The binder, a nanobody, covered a patch of helices, strands and loops on the EIIA component of a Streptococcus PTS system, whose sequence here may represent a single domain. Much of this surface was nonpolar, with charged and polar side chains scattered through it.

Target sequence: MVTDLYQYVSNQNFNNRQEVYGYLASQIDSQTLSQQEIESKFLEREAMGNIEIAQGVVLPHFEGAINRNKIIIIKPKHTIVDWSDTIVQVDLVIALMLTNGSDKSEVIDFVKNLASDDFIEKLKHKN

Starting binder: QLQLQESGPGLVKPSETLSLTCTVSGGSSNFINVFVGWIRQPPGKGLEWIGHIFNQILTEYEPSLENRVTISVDTSKNQFSLKLSSVTAADTAVYYCARESLFTKSEHRGQGTLVTVSS

Predicted complex (target, then binder):
Amino acid sequence: MVTDLYQYVSNQNFNNRQEVYGYLASQIDSQTLSQQEIESKFLEREAMGNIEIAQGVVLPHFEGAINRNKIIIIKPKHTIVDWSDTIVQVDLVIALMLTNGSDKSEVIDFVKNLASDDFIEKLKHKN
Amino acid sequence: QLQLQESGPGLVKPSETLSLTCTVSGGSSNFINVFVGWIRQPPGKGLEWIGHIFNQILTEYEPSLENRVTISVDTSKNQFSLKLSSVTAADTAVYYCARESLFTKSEHRGQGTLVTVSS
């Protein structure tokens, strides 16, 4: 069942990356991971390499001991500036929170669509 | 400038495991926001997709091969690999590694390496 895979967040203020990752961690349940551990998994992914997939569009993601797969798309009320040393501004956050070992076919289909500029633009303008 | 090169044994015995490695060179963000994977071409047939992996976490395999195939990434060596278990003569093919980047919208493929399954 895929009815709860997607969550769209708009018209909400985030001042920095930490607030975004704190929000994302609050949106997923885990029997074993604390909010701080989930936030650390996002930071560990960024330490592995750049998460920016288009200008102002970031794809934070991790796989871990969480209850379900979740895709959260955040259109912040205002541009998030100085996200990191290398990402100056963020206008769209596409977060993938993935369970260990589960079927991810719908998530993979979503990720394939991220190669399309038209798809990215539609996400930016979704109400 | 970015190049992919397959390596591994060209001859594999039936029932054993086919094991190939793809080395990525000439790029700067070789496994960041990319699909890496494998395709093959059996003699006299078209290209067959085997599977791919995005950022070491999103794995998809051709359904008919899913129970026999593993794709892995070693970012420290700029390599990714294919293991295909329990091979038969039907697995004889030219194997290509491939890389598709979401950020640059580019794709690259290796030259291919023939693997023959034979006694």

Residues are numbered sequentially along each chain, without an antibody numbering scheme. All the structures and outcomes described here were predicted by a model, and none came from an experiment. Each step made one mutation in the reference, meaning the best binder design up to that point, and was judged against it.

## Step 1: K105E

In the binder's CDR3, K105 lay against target A115 and formed a salt bridge with D117. Changing it to glutamate had a strongly negative predicted effect. The variant could not be placed reliably on the target, probably because reversing the charge turned attraction to D117 into repulsion. The starting design remained the reference.

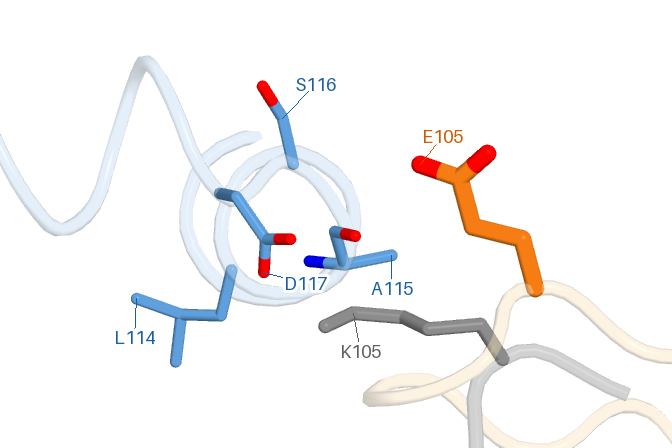
K105E overlaid on the reference pose, with the old side chain in gray, the new one in orange and target L114, A115, S116 and D117 in blue. Dashes in these pictures mark polar contacts in a single prediction; some don't hold up in repeat predictions, and the text doesn't count them.

## Step 2: F103V

Valine replaced F103, a CDR3 residue whose ring rested on target E52, I53 and A54. The predicted effect was positive, and F103V was carried forward. The valine only grazed E52 and I53, so added contact did not explain the gain; this target loop may simply have accommodated a smaller side chain more easily.

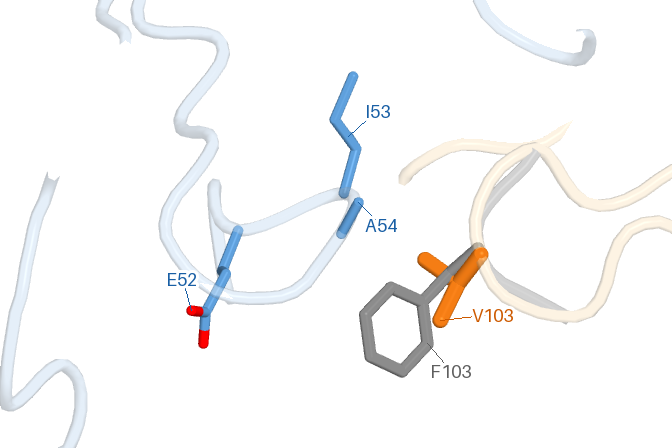
F103V beside target E52, I53 and A54.

## Step 3: K105P

Binder K105, still touching target A115 and paired with D117, became proline. The predicted effect was large and negative, leaving no dependable binding geometry. Proline has no charge to offer D117, which was the likely problem, and its ring may also have constrained the CDR3 backbone.

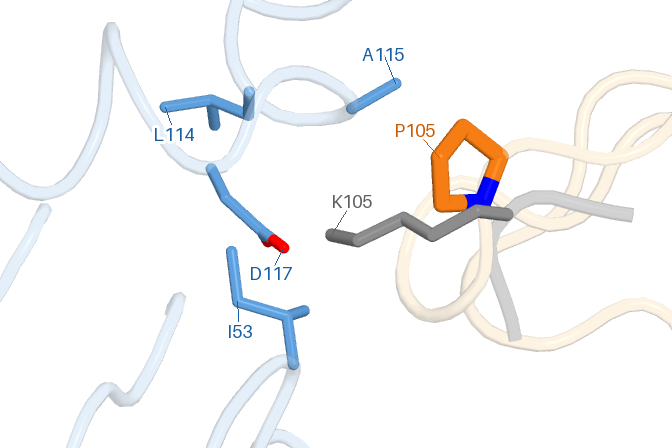
K105P overlaid on the reference pose, near target I53, L114, A115 and D117.

## Step 4: L102W

In CDR3, L102 nestled among target I53, L114 and A115. With tryptophan there, the predicted effect was strongly negative. No trustworthy complex emerged, suggesting that the double ring was too bulky for this nonpolar patch.

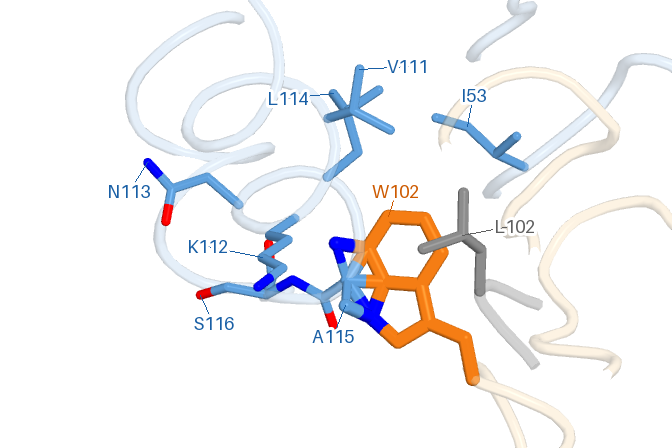
L102W with target I53 and residues V111 through S116.

## Step 5: L102F

Phenylalanine took the place of the same binder leucine, next to target I53, L114 and A115. The predicted effect was sharply negative, and the binder's position became uncertain. Since phenylalanine is also hydrophobic, the site seemed to select for size and shape, favoring a branched chain over a flat ring.

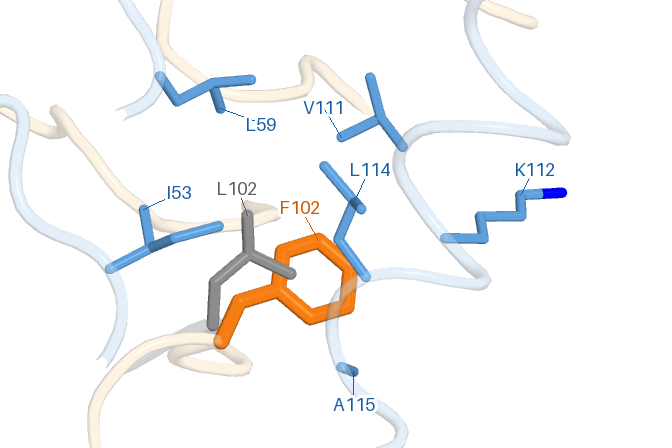
L102F overlaid on the reference pose, near target I53, L59, V111, L114 and A115.

## Step 6: T59V

T59 in the binder's CDR2, which only brushed target I108, became valine, exchanging a hydroxyl for a methyl group. The predicted effect was essentially neutral, and the reference kept threonine. Valine made the same glancing contact, so this position probably contributed little to the interface.

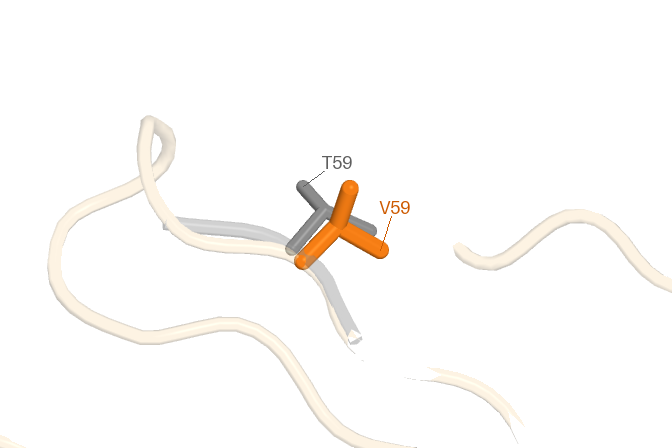
T59V, with no target residue near enough to be drawn.

## Step 7: L102Q

Glutamine was substituted for binder L102 at its contact with target I53, L114 and A115. A strongly negative predicted effect followed, with no reliable placement of the binder. A buried amide needs hydrogen-bond partners to replace water, and these nonpolar neighbors presumably could not supply them.

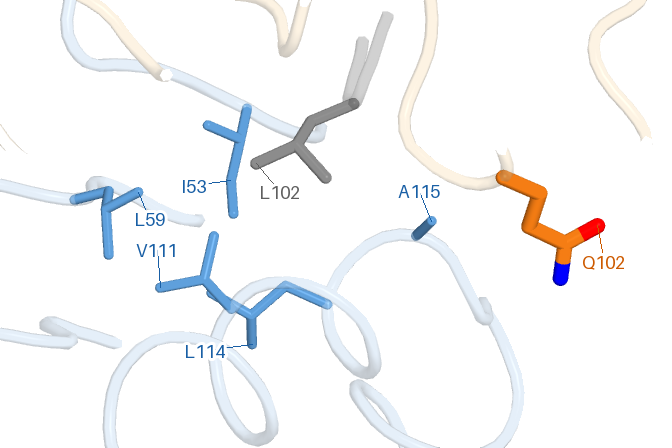
L102Q overlaid on the reference pose, near target I53, L59, V111, L114 and A115.

## Step 8: L102K

This mutation put lysine where binder L102 met target I53, L114 and A115. Its predicted effect was heavily negative, and the bound arrangement was left in doubt. Burying a charge among hydrocarbon side chains was the likely cost.

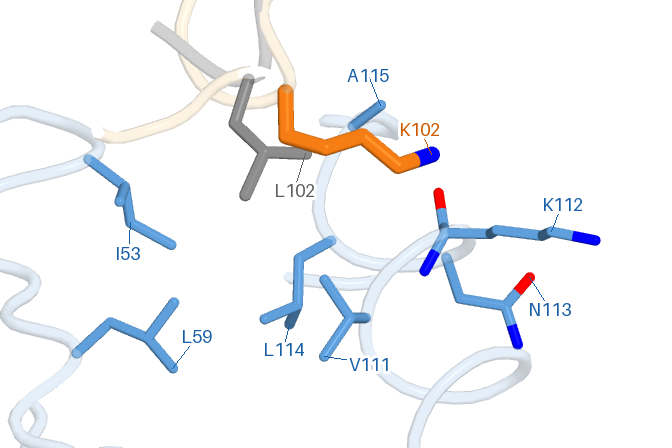
L102K overlaid on the reference pose, near target I53, L59 and V111 through A115.

## Step 9: N55L

N55 in CDR2, hydrogen-bonded to target H61, was changed to leucine. The predicted effect was negative, so asparagine stayed. Leucine still touched H61 but could not form the hydrogen bond. Binder L58 gained contact with target V111, while binder I32, F54 and I57 lost contact with target G49, L59 and H61, respectively. The polar bond may therefore have helped position the surrounding loops.

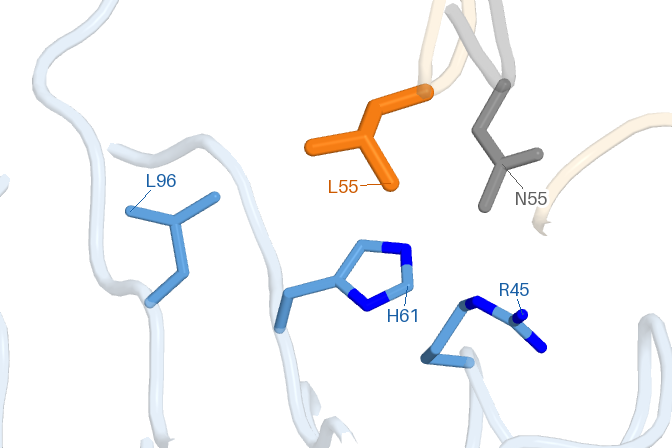
N55L among target R45, H61 and L96.

## Step 10: F35M

The ring of F35, in CDR1, lay across target V111 and K112. Replacing it with methionine had a large negative predicted effect, and no convincing complex was obtained. A thin, flexible chain probably could not reproduce the ring's broad contact with valine and the hydrocarbon stem of lysine.

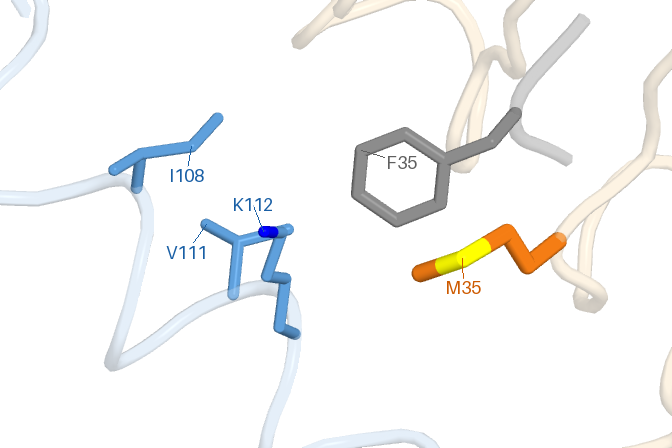
F35M beside target I108, V111 and K112.

## Step 11: E100F

E100 in CDR3, which had no consistent contact with the target, became phenylalanine. The predicted effect was positive, and this variant became the reference. The new ring rested on target A115. Elsewhere, binder I32 reached target R45, and binder N55 gained packing against target H61 as binder I57 lost it. The benefit may have come from extra nonpolar contact, from removing a negative charge near the interface, or from both.

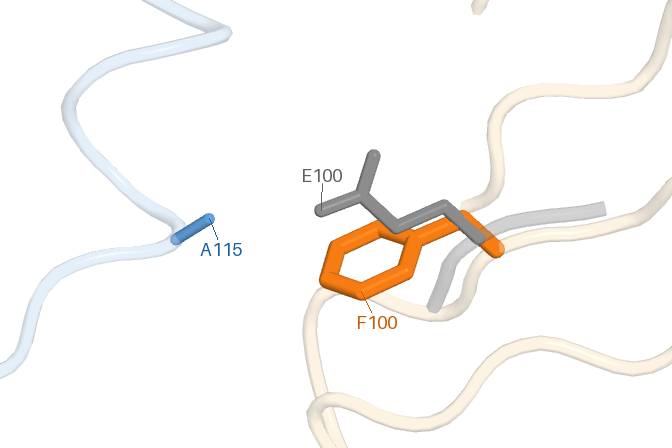
E100F next to target A115.

## Step 12: K105S

Serine replaced binder K105, the residue lying along target A115 and bridging to D117. The predicted effect was strongly negative, with no well-defined binding mode. Serine is polar but short and uncharged, so it probably could preserve neither interaction.

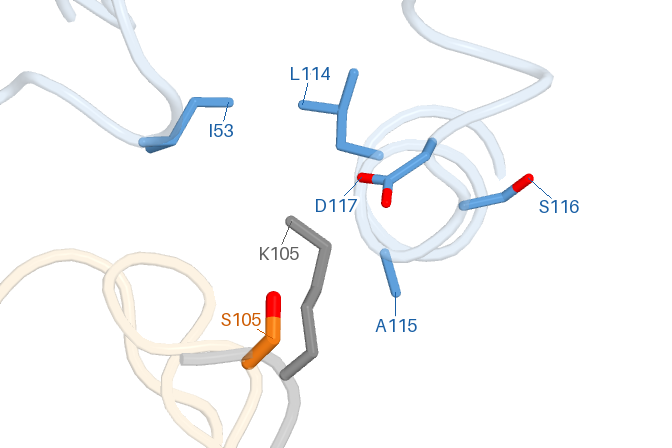
K105S overlaid on the reference pose, near target I53 and L114 through D117.

## Step 13: S29T

S29 in CDR1 made only marginal contact with target M48 and was mutated to threonine. This had a positive predicted effect, and S29T joined F103V and E100F in the reference. The threonine itself had no persistent target contact, although binder N55 gained packing against target R45 and binder I57 lost contact with target L98. These contacts did not clearly explain the gain, which may have reflected a change in loop shape.

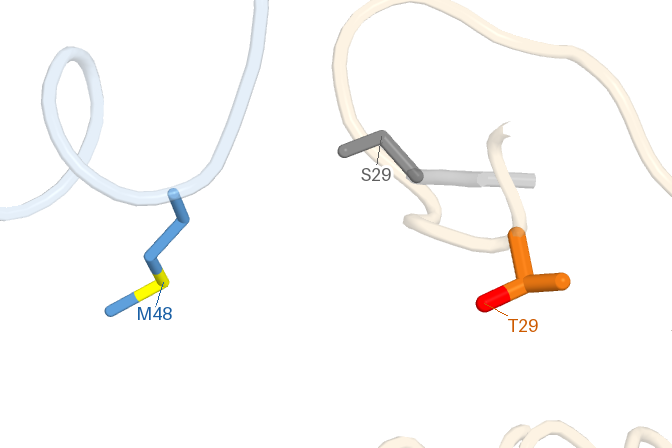
S29T near target M48.

## Step 14: N55W

Binder N55 now touched target R45 and H61, hydrogen-bonding to H61 and, through its own backbone, to R45. When it became tryptophan, the predicted effect was strongly negative. The ring contacted target R45, M48, H61 and F62, but both hydrogen bonds disappeared. Among other shifts, binder N33 lost its bond to the backbone of target L59. As with leucine at this position, nonpolar contact apparently could not replace well-placed polar bonds.

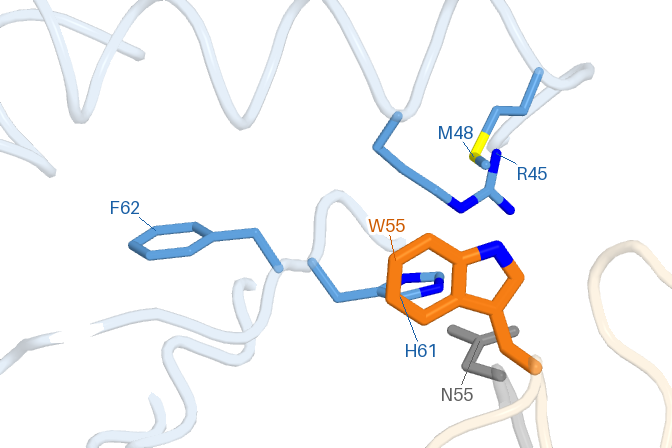
N55W among target R45, M48, H61 and F62.

## Step 15: K105M

In this reference, binder K105 hydrogen-bonded to the backbone of target I53 as well as contacting A115 and D117. Substituting methionine produced a large negative predicted effect and an unreliable complex. Methionine roughly preserves lysine's long chain, which pointed to the charged tip as the important feature.

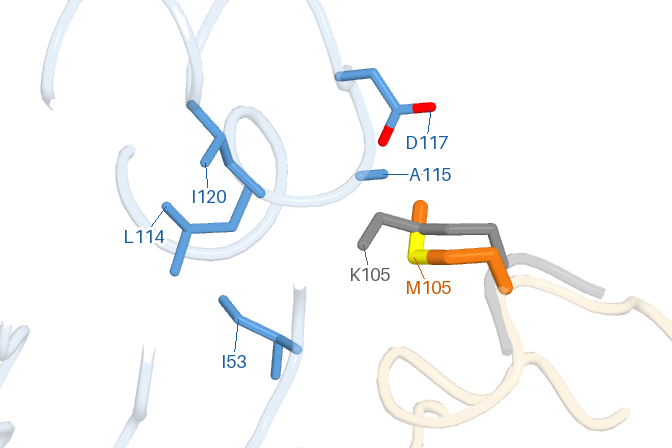
K105M overlaid on the reference pose, near target I53, L114, A115, D117 and I120.

## Step 16: K105F

Binder K105, with the same links to target I53, A115 and D117, was exchanged for phenylalanine. The predicted effect was severely negative, and the binder had no clear placement. The likely reason was that a phenyl ring can supply neither the salt bridge nor the hydrogen bond.

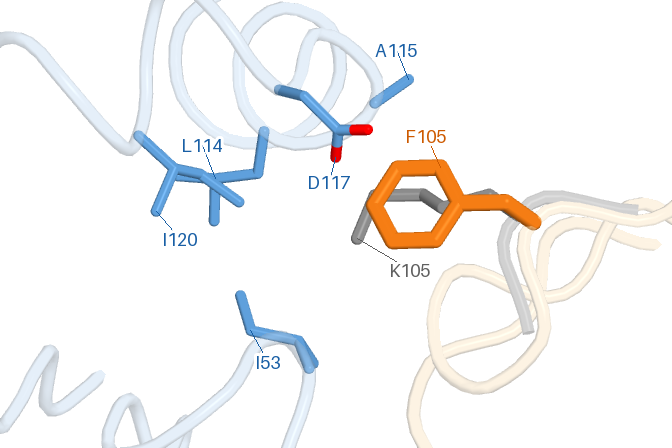
K105F overlaid on the reference pose, near target I53, L114, A115, D117 and I120.

## Step 17: F54V

F54 in the binder's CDR2, which pressed against target V111, was shortened to valine. The predicted effect was strongly negative, leaving no credible bound structure. Valine is nonpolar too, but it probably lacked the reach to fill the space the ring had occupied.

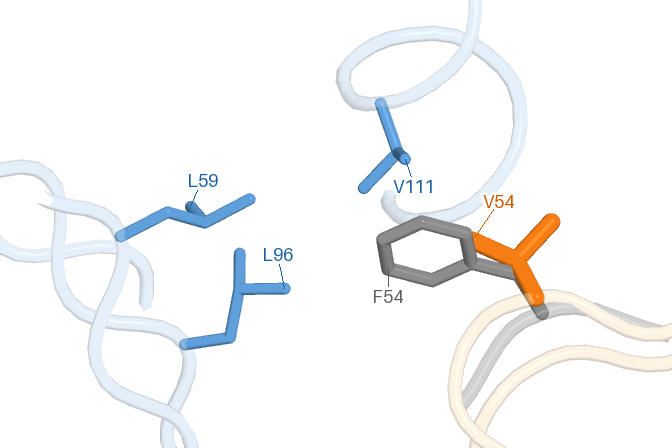
F54V overlaid on the reference pose, near target L59, L96 and V111.

## The resulting design

The best design was the reference from step 13, carrying S29T, E100F and F103V. Relative to the start, their combined predicted effect was strongly positive, and the interface was modelled with confidence.

Final binder: QLQLQESGPGLVKPSETLSLTCTVSGGSTNFINVFVGWIRQPPGKGLEWIGHIFNQILTEYEPSLENRVTISVDTSKNQFSLKLSSVTAADTAVYYCARFSLVTKSEHRGQGTLVTVSS

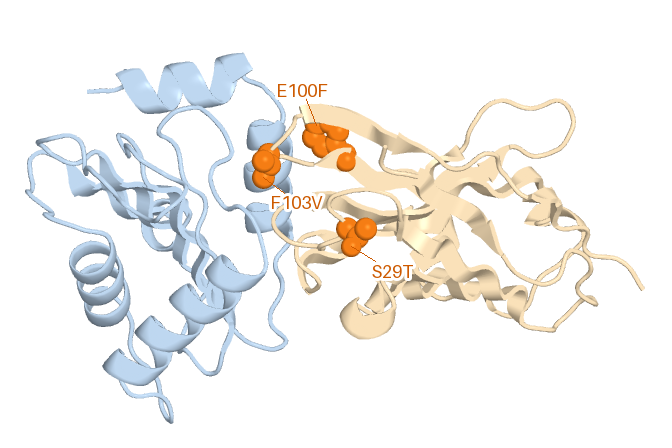
The whole final complex, with the target in pale blue, the binder in pale orange and the side chains that differ from the start as orange spheres.

## What the predictions favored

The predictions favored closely fitted nonpolar side chains along the target's helical surface: aromatic rings at binder F35 and F54 over target V111, leucine at 102 against target I53, L114 and A115, and phenylalanine at 100 beside A115. Valine was preferred to phenylalanine at 103, and threonine to serine at 29, for less clear reasons.

The favored polar anchors were binder K105, with its positive charge at target D117, and binder N55, hydrogen-bonded to target R45 and H61. Binder I32, N33, I57, L58 and E60 also formed part of the interface, with E60 salt-bridged to target K112, but they were never varied.

The changes to avoid, according to these predictions, were removing or reversing the charge at 105, putting aromatic, polar or charged groups at 102, trading the amide at 55 for hydrophobic bulk, and giving up the rings at 35 and 54.